# Mutating a helical minibinder against a HIT family protein

The binder covers a surface of its target, a HIT family protein from Gammaproteobacteria, that consists mostly of loops. Nonpolar side chains alternate there with exposed backbone, and charged residues line the edge.

Target sequence: MSEFELDSRLATDSVLVAEGPLSQVRLMNDERYPWLILVPRLSGVTEWIDLDGEQQDKLRTELNRACKALKGTDGVEKINIGSLGNIVRQLHFHVIGRHVGDPAWPGPVWGQGQAHRFDPEVLAERVALWKERLGYSPQP

Starting binder, 73 residues: MTKERFLAVLRRAARDIRKYLPPDDFAAQFRKNYDYLYENYREELTEEELREIRAEYERILRELEEEARRARQ

This is the structural model for those sequences.
């Protein structure tokens, strides 16, 4: 019954890092910013208000963990959290580390410039790093 | 905020701008960084420090504008 399928654009633009209680945690393939997205593994969900209270509590916990991981990263001075959905309607939350002087500062990242993809080896290392920082055990 | 910190942020901003933005956006983004820092930190700096910062800002801005012009060739 629950036939969750990740939107192809999210699959193309990001890499799976970890699984939380409700969501996939993915790394945007864009070296300009430390940039995570959380995608609830729920079919047909497009808005925050589509989630029930237990689901919202799980997502809140996942957002908090992502924020703590980002805030602990050297050079991150602010966290931006957003859920847009105008192009990719599948519910997903962006959690982005920012600093004064970054390429879009002080404006939002969305719609600014173009992604700068990681080299594949660097991407793999970064995925491993974020998996460790987030602390979701792959264990049973 | 110190003068040295303000200048360090401006210089990092210029490096990131050169690396990640199309040349047509260099000057506009650098001005945004300067305006943000000035509006938020001017009260913590002396007029002499602000003048020195402004001079360096203008020097870097001219460099970015010239680099953008050359890149359009």
């Amino acid at each position: 019954m629950s036939e969750f399928e990740l939107d192809s654009r999210l699959a193309t633009d990001s890499v799976l890092v970890a699984e939380g209680p409700l969501s996939q945690v993915r790394l945007m393939n864009d070296e300009r910013y430390p940039w995570l997205i959380l995608v609830p593994r729920l079919s047909g969900v497009t808005e925050w208000i589509d989630l029930d209270g237990e689901q919202q509590d799980k997502l809140r916990t996942e957002l908090n963990r992502a924020c703590k991981a980002l805030k602990g990263t050297d050079g991150v001075e602010k966290i931006n959290i957003g859920s847009l959905g105008n192009i990719v309607r599948q519910l997903h939350f962006h959690v982005i580390g920012r600093h004064v002087g970054d390429p879009a500062w002080p404006g939002p990242v969305w719609g600014q410039g173009q992604a700068h993809r990681f080299d594949p080896e660097v991407l793999a290392e970064r995925v491993a790093l974020w998996k460790e920082r987030l602390g979701y055990s792959p264990q049973p | 905020m110190t003068k040295e910190r303000f200048l360090a942020v401006l210089r990092r901003a210029a490096r990131d701008i050169r690396k990640y933005l199309p040349p047509d956006d260099f000057a506009a983004q650098f001005r945004k960084n300067y305006d943000y820092l000035y509006e938020n930190y001017r009260e913590e700096l002396t007029e002499e420090e602000l003048r020195e910062i402004r001079a360096e800002y203008e020097r870097i801005l001219r460099e970015l504008e010239e680099e953008a012009r050359r890149a359009r060739q």

The patch centers on the target loop from H99 to W105. From binder helix 1, V9, R12 and A13 meet target V100, H99 and G101, respectively, while Y20 lies against target E31, R32, P103 and H116. The binder's loop contributes L21, and helix 2 contributes Q29, N33, Y36 and L37.

All structures and binding verdicts here are computed predictions, untested by experiment. Each variant is compared with the parent sequence, the best design up to that point.

## L21Q and N33G

This variant's predicted binding underperforms the parent sequence. In the parent, L21 rests on target P103 and N33 hydrogen-bonds to the backbone of target G101. The variant has no reliable docked structure. Lost nonpolar contact, the missing amide or a helix loosened by glycine could each be responsible.

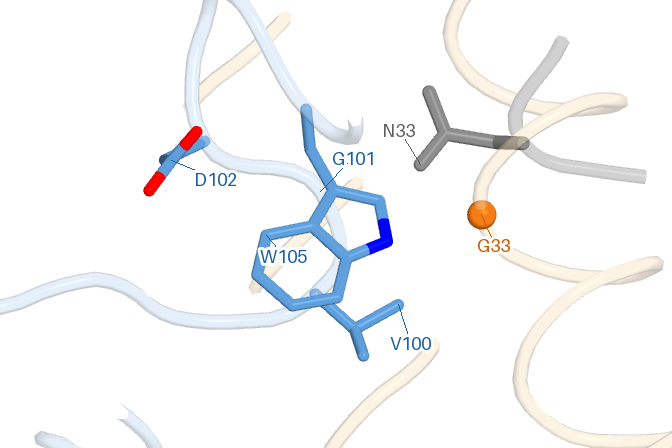
N33G near target V100, G101, D102 and W105, with the old residue gray, the new one orange and the target's residues blue. Here and below, any dashes link polar atoms that lie close in one sampled model; the discussion ignores those that don't recur across predictions.

## V9I and Y36W

Under V9I and Y36W, predicted affinity goes up. I9 keeps the contact with target V100, while W36 retains target V100 and W105 and also reaches P106. The broader indole plausibly covers this nonpolar patch better, although its effect cannot be separated from that of I9. Both mutations carry forward.

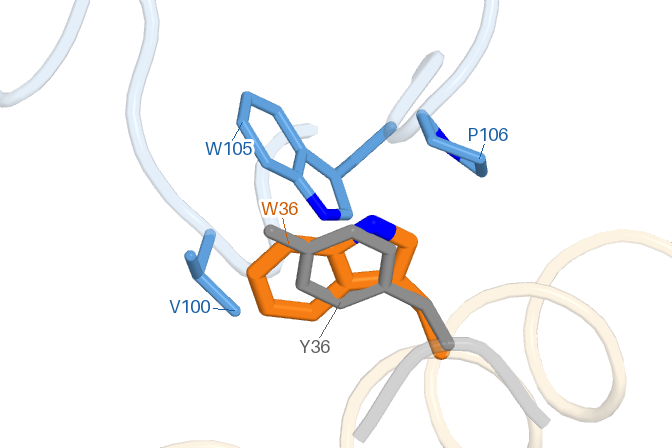
Y36W beside target V100, W105 and P106.

## R12T and W36I

The predicted binding outlook for R12T with W36I is strongly negative. The parent's R12 leans on target H99 and its W36 spans the nonpolar patch, but the variant cannot be placed with confidence. Both replacements are short and branched, and probably lack the reach of the originals.

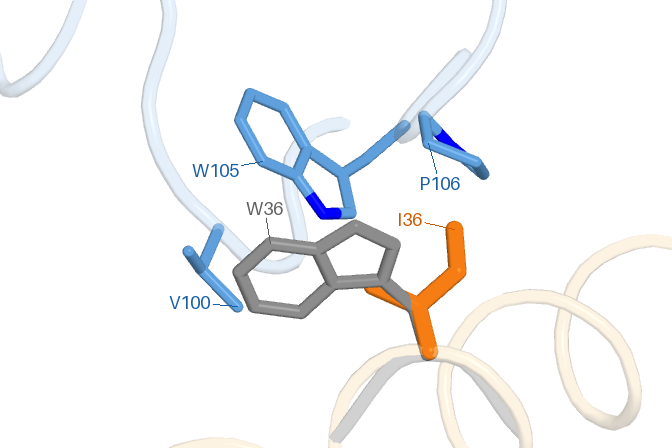
W36I, laid onto the parent's pose, with target V100, W105 and P106.

## A13V and K19E

The computed verdict on A13V with K19E is highly detrimental. Binder A13 sits against target G101, and K19 only grazes target E31 and H116. The variant's position is uncertain, so the causes are inferred: valine may crowd the close approach to G101, and glutamate may repel E31.

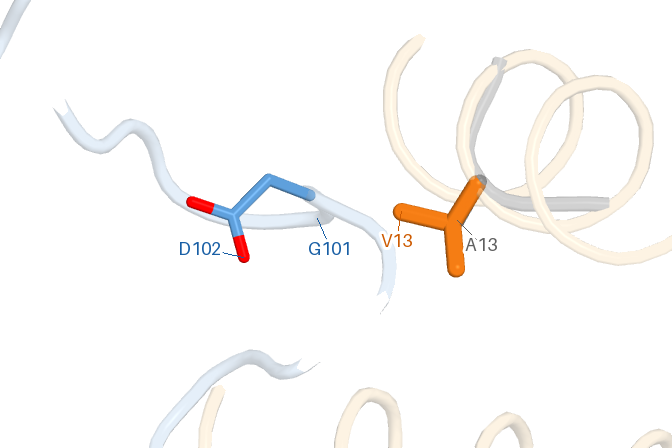
A13V, laid onto the parent's pose, with target G101 and D102.

## L21N and N33A

The L21N, N33A variant is entered as a severely impaired binder by prediction. The parent uses these positions to touch target P103 and G101, and no dependable binding mode emerges after the change. Alanine favors helices, so backbone flexibility alone seems unlikely to explain both this result and the earlier one with glycine.

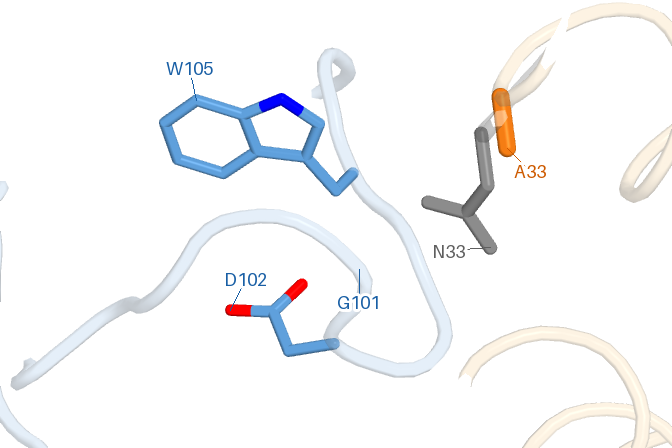
N33A near target G101, D102 and W105.

## D16N

The D16N variant's modelled binding far outperforms the parent sequence. On helix 1, D16 hardly reaches target H99 and P103. N16 hydrogen-bonds to H99 and the G101 backbone and settles against P103. Binder R12 also gains a salt bridge to E77, on a target strand.

Asparagine is about the size of aspartate, but it is neutral and can donate hydrogen bonds, which likely suits a site lined with backbone carbonyls. D16N carries forward.

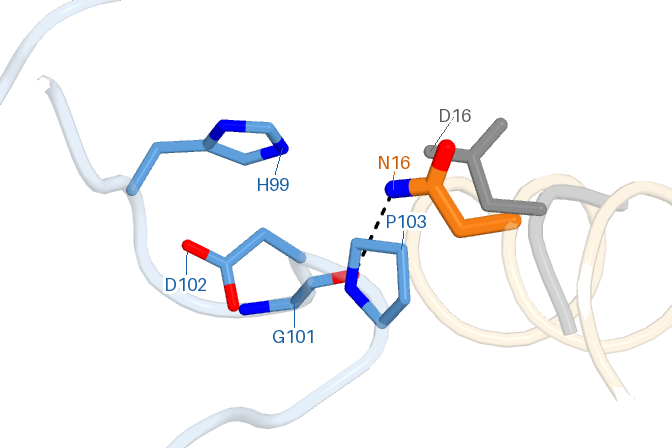
D16N with target H99, G101, D102 and P103.

## R12A and L21E

Under R12A and L21E, expected affinity goes down. A12 merely brushes target G101, giving up arginine's salt bridge to E77, contact with H99 and hydrogen bond to the V100 backbone. E21 still touches target P103 and, along with binder D25 and Q29, engages target Q112.

Meanwhile, binder N16 loses its bond to target H99, and Q29 lets go of target A104 and the W105 backbone. The new contacts apparently do not repay these losses.

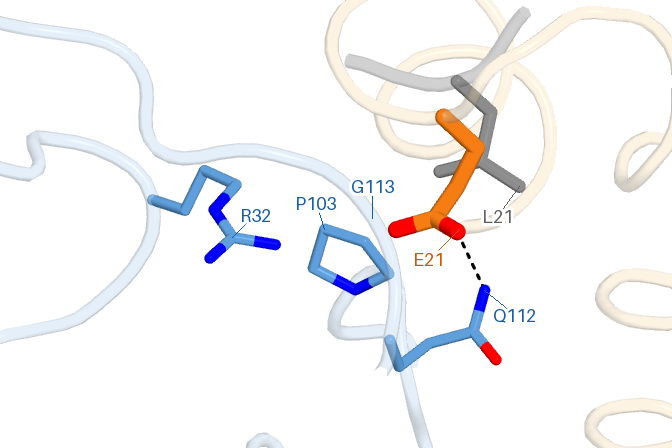
L21E among target R32, P103, Q112 and G113.

## K19Y and K32Y

The computed outlook for K19Y with K32Y is sharply negative. Y19 remains as marginal as the lysine, while Y32 on helix 2 turns a glancing contact into packing against target P106. However, the hydrogen bonds from binder N16 to target H99 and from N33 to the target G101 backbone disappear. The added bulk may shift the helices out of register with the loop.

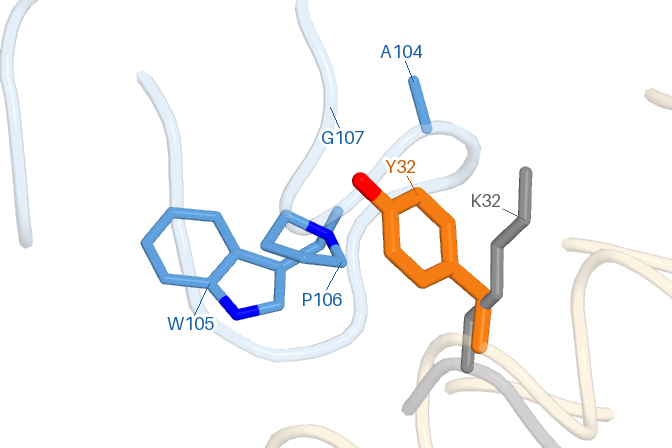
K32Y beside target A104, W105, P106 and G107.

## Q29N

Q29N is predicted to be highly detrimental. Binder Q29 lies against target A104 and hydrogen-bonds to the W105 backbone, whereas N29 bonds to the P103 backbone instead. The amide is preserved but the side chain is one methylene shorter, suggesting that reach matters here.

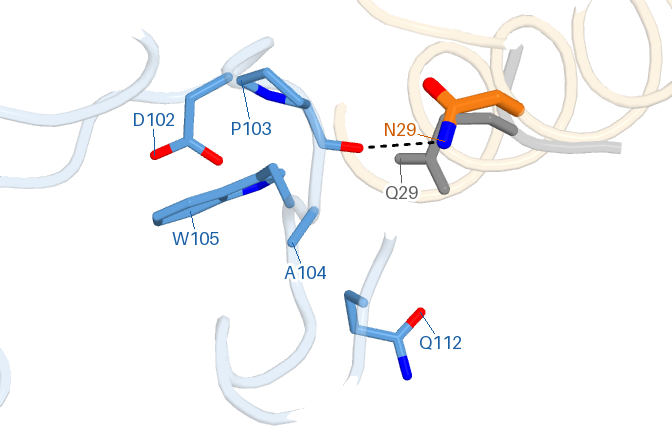
Q29N with target P103, A104 and W105.

## K19E and Y20W

The entry for K19E with Y20W is a predicted impaired binder. W20 keeps tyrosine's contacts with target E31, R32, P103 and H116, including the hydrogen bond from its own backbone to H116. E19 only skims H116. These contacts do not explain the decline, although repulsion between binder E19 and target E31 is again possible.

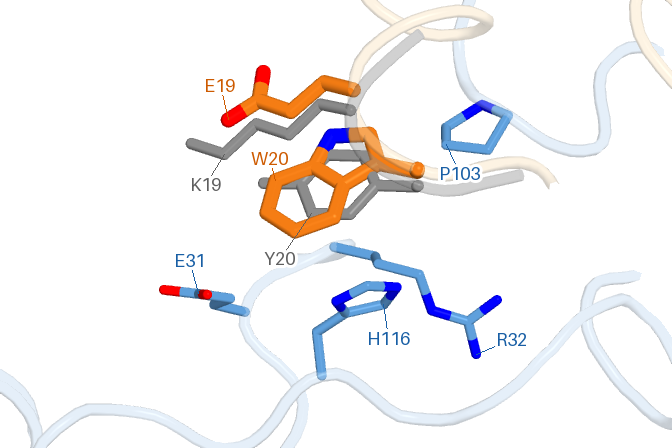
Y20W and K19E near target E31, R32, P103 and H116.

## I9N

The I9N variant's predicted binding parallels the parent sequence. N9 touches target V100 as isoleucine does, so this position seems to tolerate a polar side chain. Target H99 exchanges its hydrogen bond with binder N16 for one with R12, at no apparent cost. The parent keeps I9.

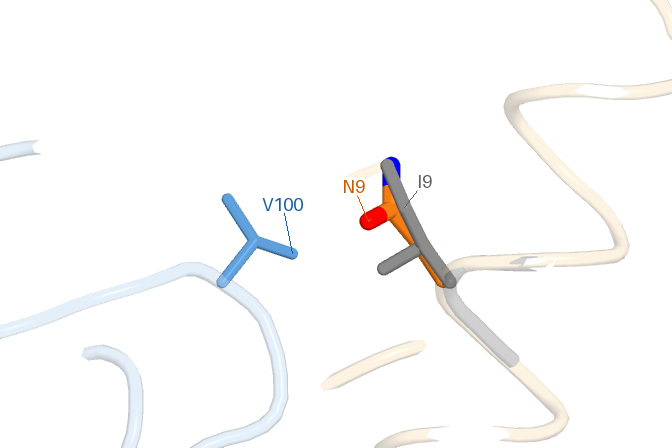
I9N against target V100.

## R5Y and N16K

Under R5Y and N16K, modelled affinity falls steeply. Binder position 5 stays at the fringe of target E77. K16 rests on target H99 but lacks asparagine's hydrogen bonds and its contact with P103, and binder Y20 loses its backbone bond to target H116. A long, charged lysine probably fits poorly where a compact amide sits, though R5Y may contribute.

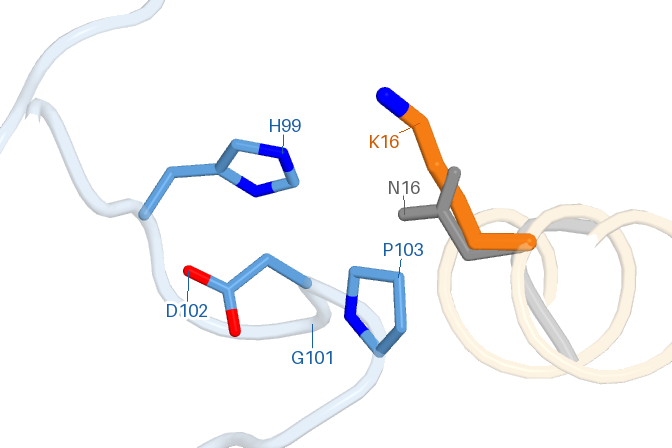
N16K with target H99, G101, D102 and P103.

## L21V and P22E

The predicted outlook for L21V with P22E is positive. In the binder's loop, V21 preserves the nonpolar contact with target P103, and E22 just reaches target Q114 where proline has no lasting contact. Binder Y20 loses its backbone bond to target H116, so the contacts offer no clear reason for the gain. A change in loop geometry is one possibility. Both mutations carry forward.

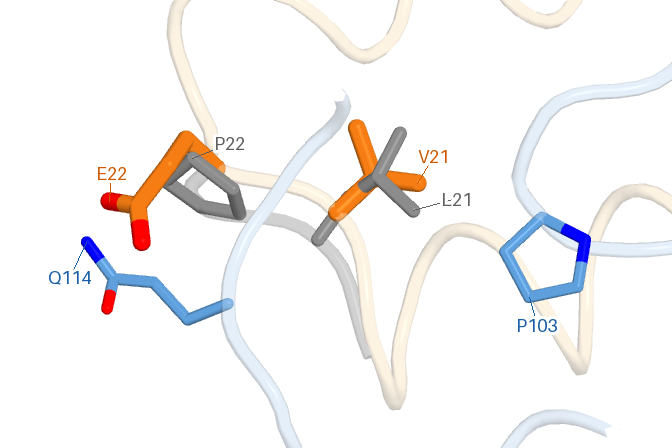
L21V and P22E near target P103 and Q114.

## Q29S and N33E

The modelled verdict on Q29S with N33E is strongly detrimental. S29 loses glutamine's hold on target P103, A104 and the W105 backbone, and binder V21 leaves P103. E33 retains a bond to the target G101 backbone and adds packing against G101 and W105. The result fits a need for length at position 29, but placing a charge against the loop may also be costly.

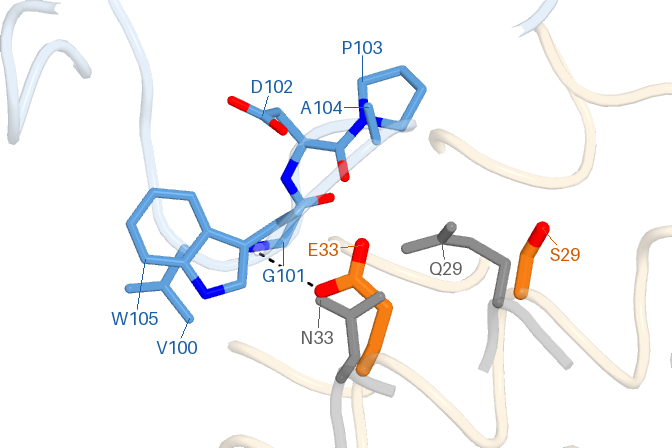
N33E and Q29S along the target loop from V100 to W105.

## I9T and N33G

The I9T, N33G variant goes down as a greatly impaired binder in the prediction. T9 still meets target V100. G33 loses the bond to target G101 and scarcely reaches W105, while binder V21 slips off target P103. Because position 9 tolerates asparagine, N33G is the likelier cause, although this pair does not isolate it.

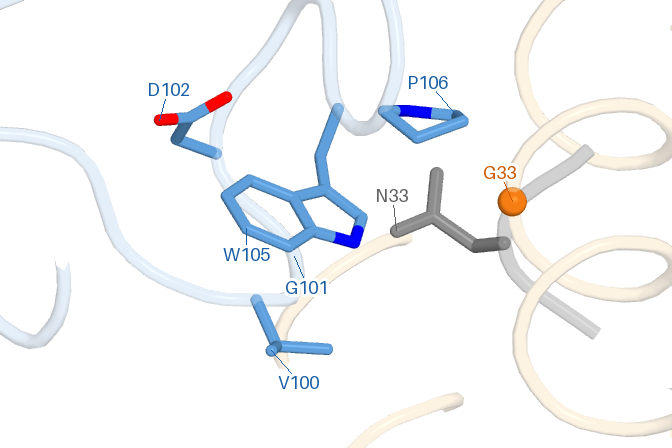
N33G near target V100, G101, W105 and P106.

## D25N and L37M

Under D25N and L37M, computed affinity rises. On helix 2, neither D25 nor N25 contacts the target consistently, and M37 rests on target V100 just as leucine does. The contacts leave the gain unexplained. Flexible methionine might fit more closely, or removing a negative charge might help. Both mutations carry forward.

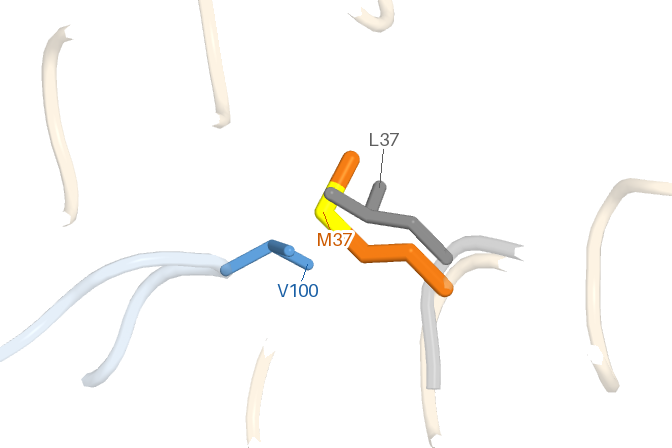
L37M against target V100.

## W36M

The expected binding outlook for W36M is strongly negative. W36 covers target V100, W105 and P106, while M36 holds none of them steadily. Binder Q29 also loses target P103, and a new contact between binder K32 and target P106 does not compensate. Hydrophobicity alone appears insufficient here without a broad ring.

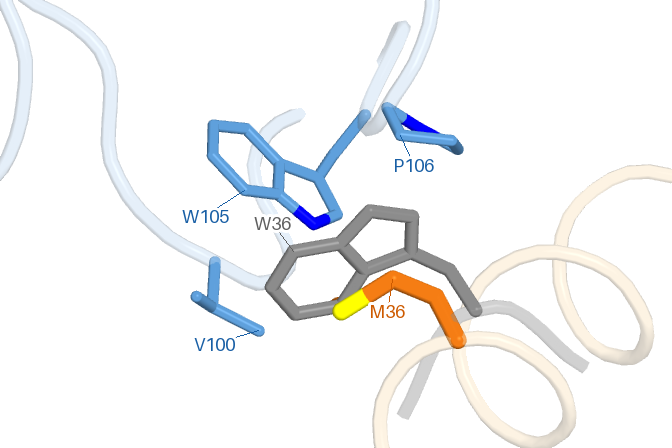
W36M beside target V100, W105 and P106.

## Final design and interface preferences

The best design is the D25N, L37M variant, which also carries V9I, D16N, L21V, P22E and Y36W. It is predicted to bind far better than the starting binder, and its interface is modelled with confidence.

Final sequence: MTKERFLAILRRAARNIRKYVEPDNFAAQFRKNYDWMYENYREELTEEELREIRAEYERILRELEEEARRARQ

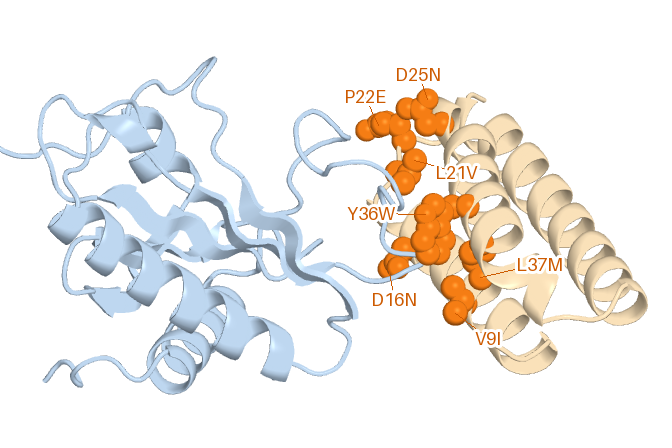
The final complex, with the target pale blue, the binder pale orange and side chains that differ from the start as orange spheres.

The predictions favor a binder that meets the target loop's backbone with neutral amides of suitable length. Binder N16 bonds to target G101 and Q29 reaches target W105, and single mutations support both choices. Binder N33 also bonds to G101, though its evidence comes only from paired mutations.

Around these, the predictions favor a large aromatic at binder position 36 over target V100, W105 and P106, with M37 and the more tolerant position 9 flanking V100. The best design also keeps R12 for target E77 and H99, a small A13 against target G101, Y20 among target E31, R32, P103 and H116, and a nonpolar residue 21 on P103.

The predictions disfavor shortening binder Q29, removing the ring at 36 and placing a charge at 16. With less certainty, because the mutations come in pairs, they also disfavor replacing R12, K19 or N33, enlarging A13 and making position 21 polar. Extra contacts at the rim bring no predicted benefit in variants that give up hydrogen bonds to the central loop's backbone.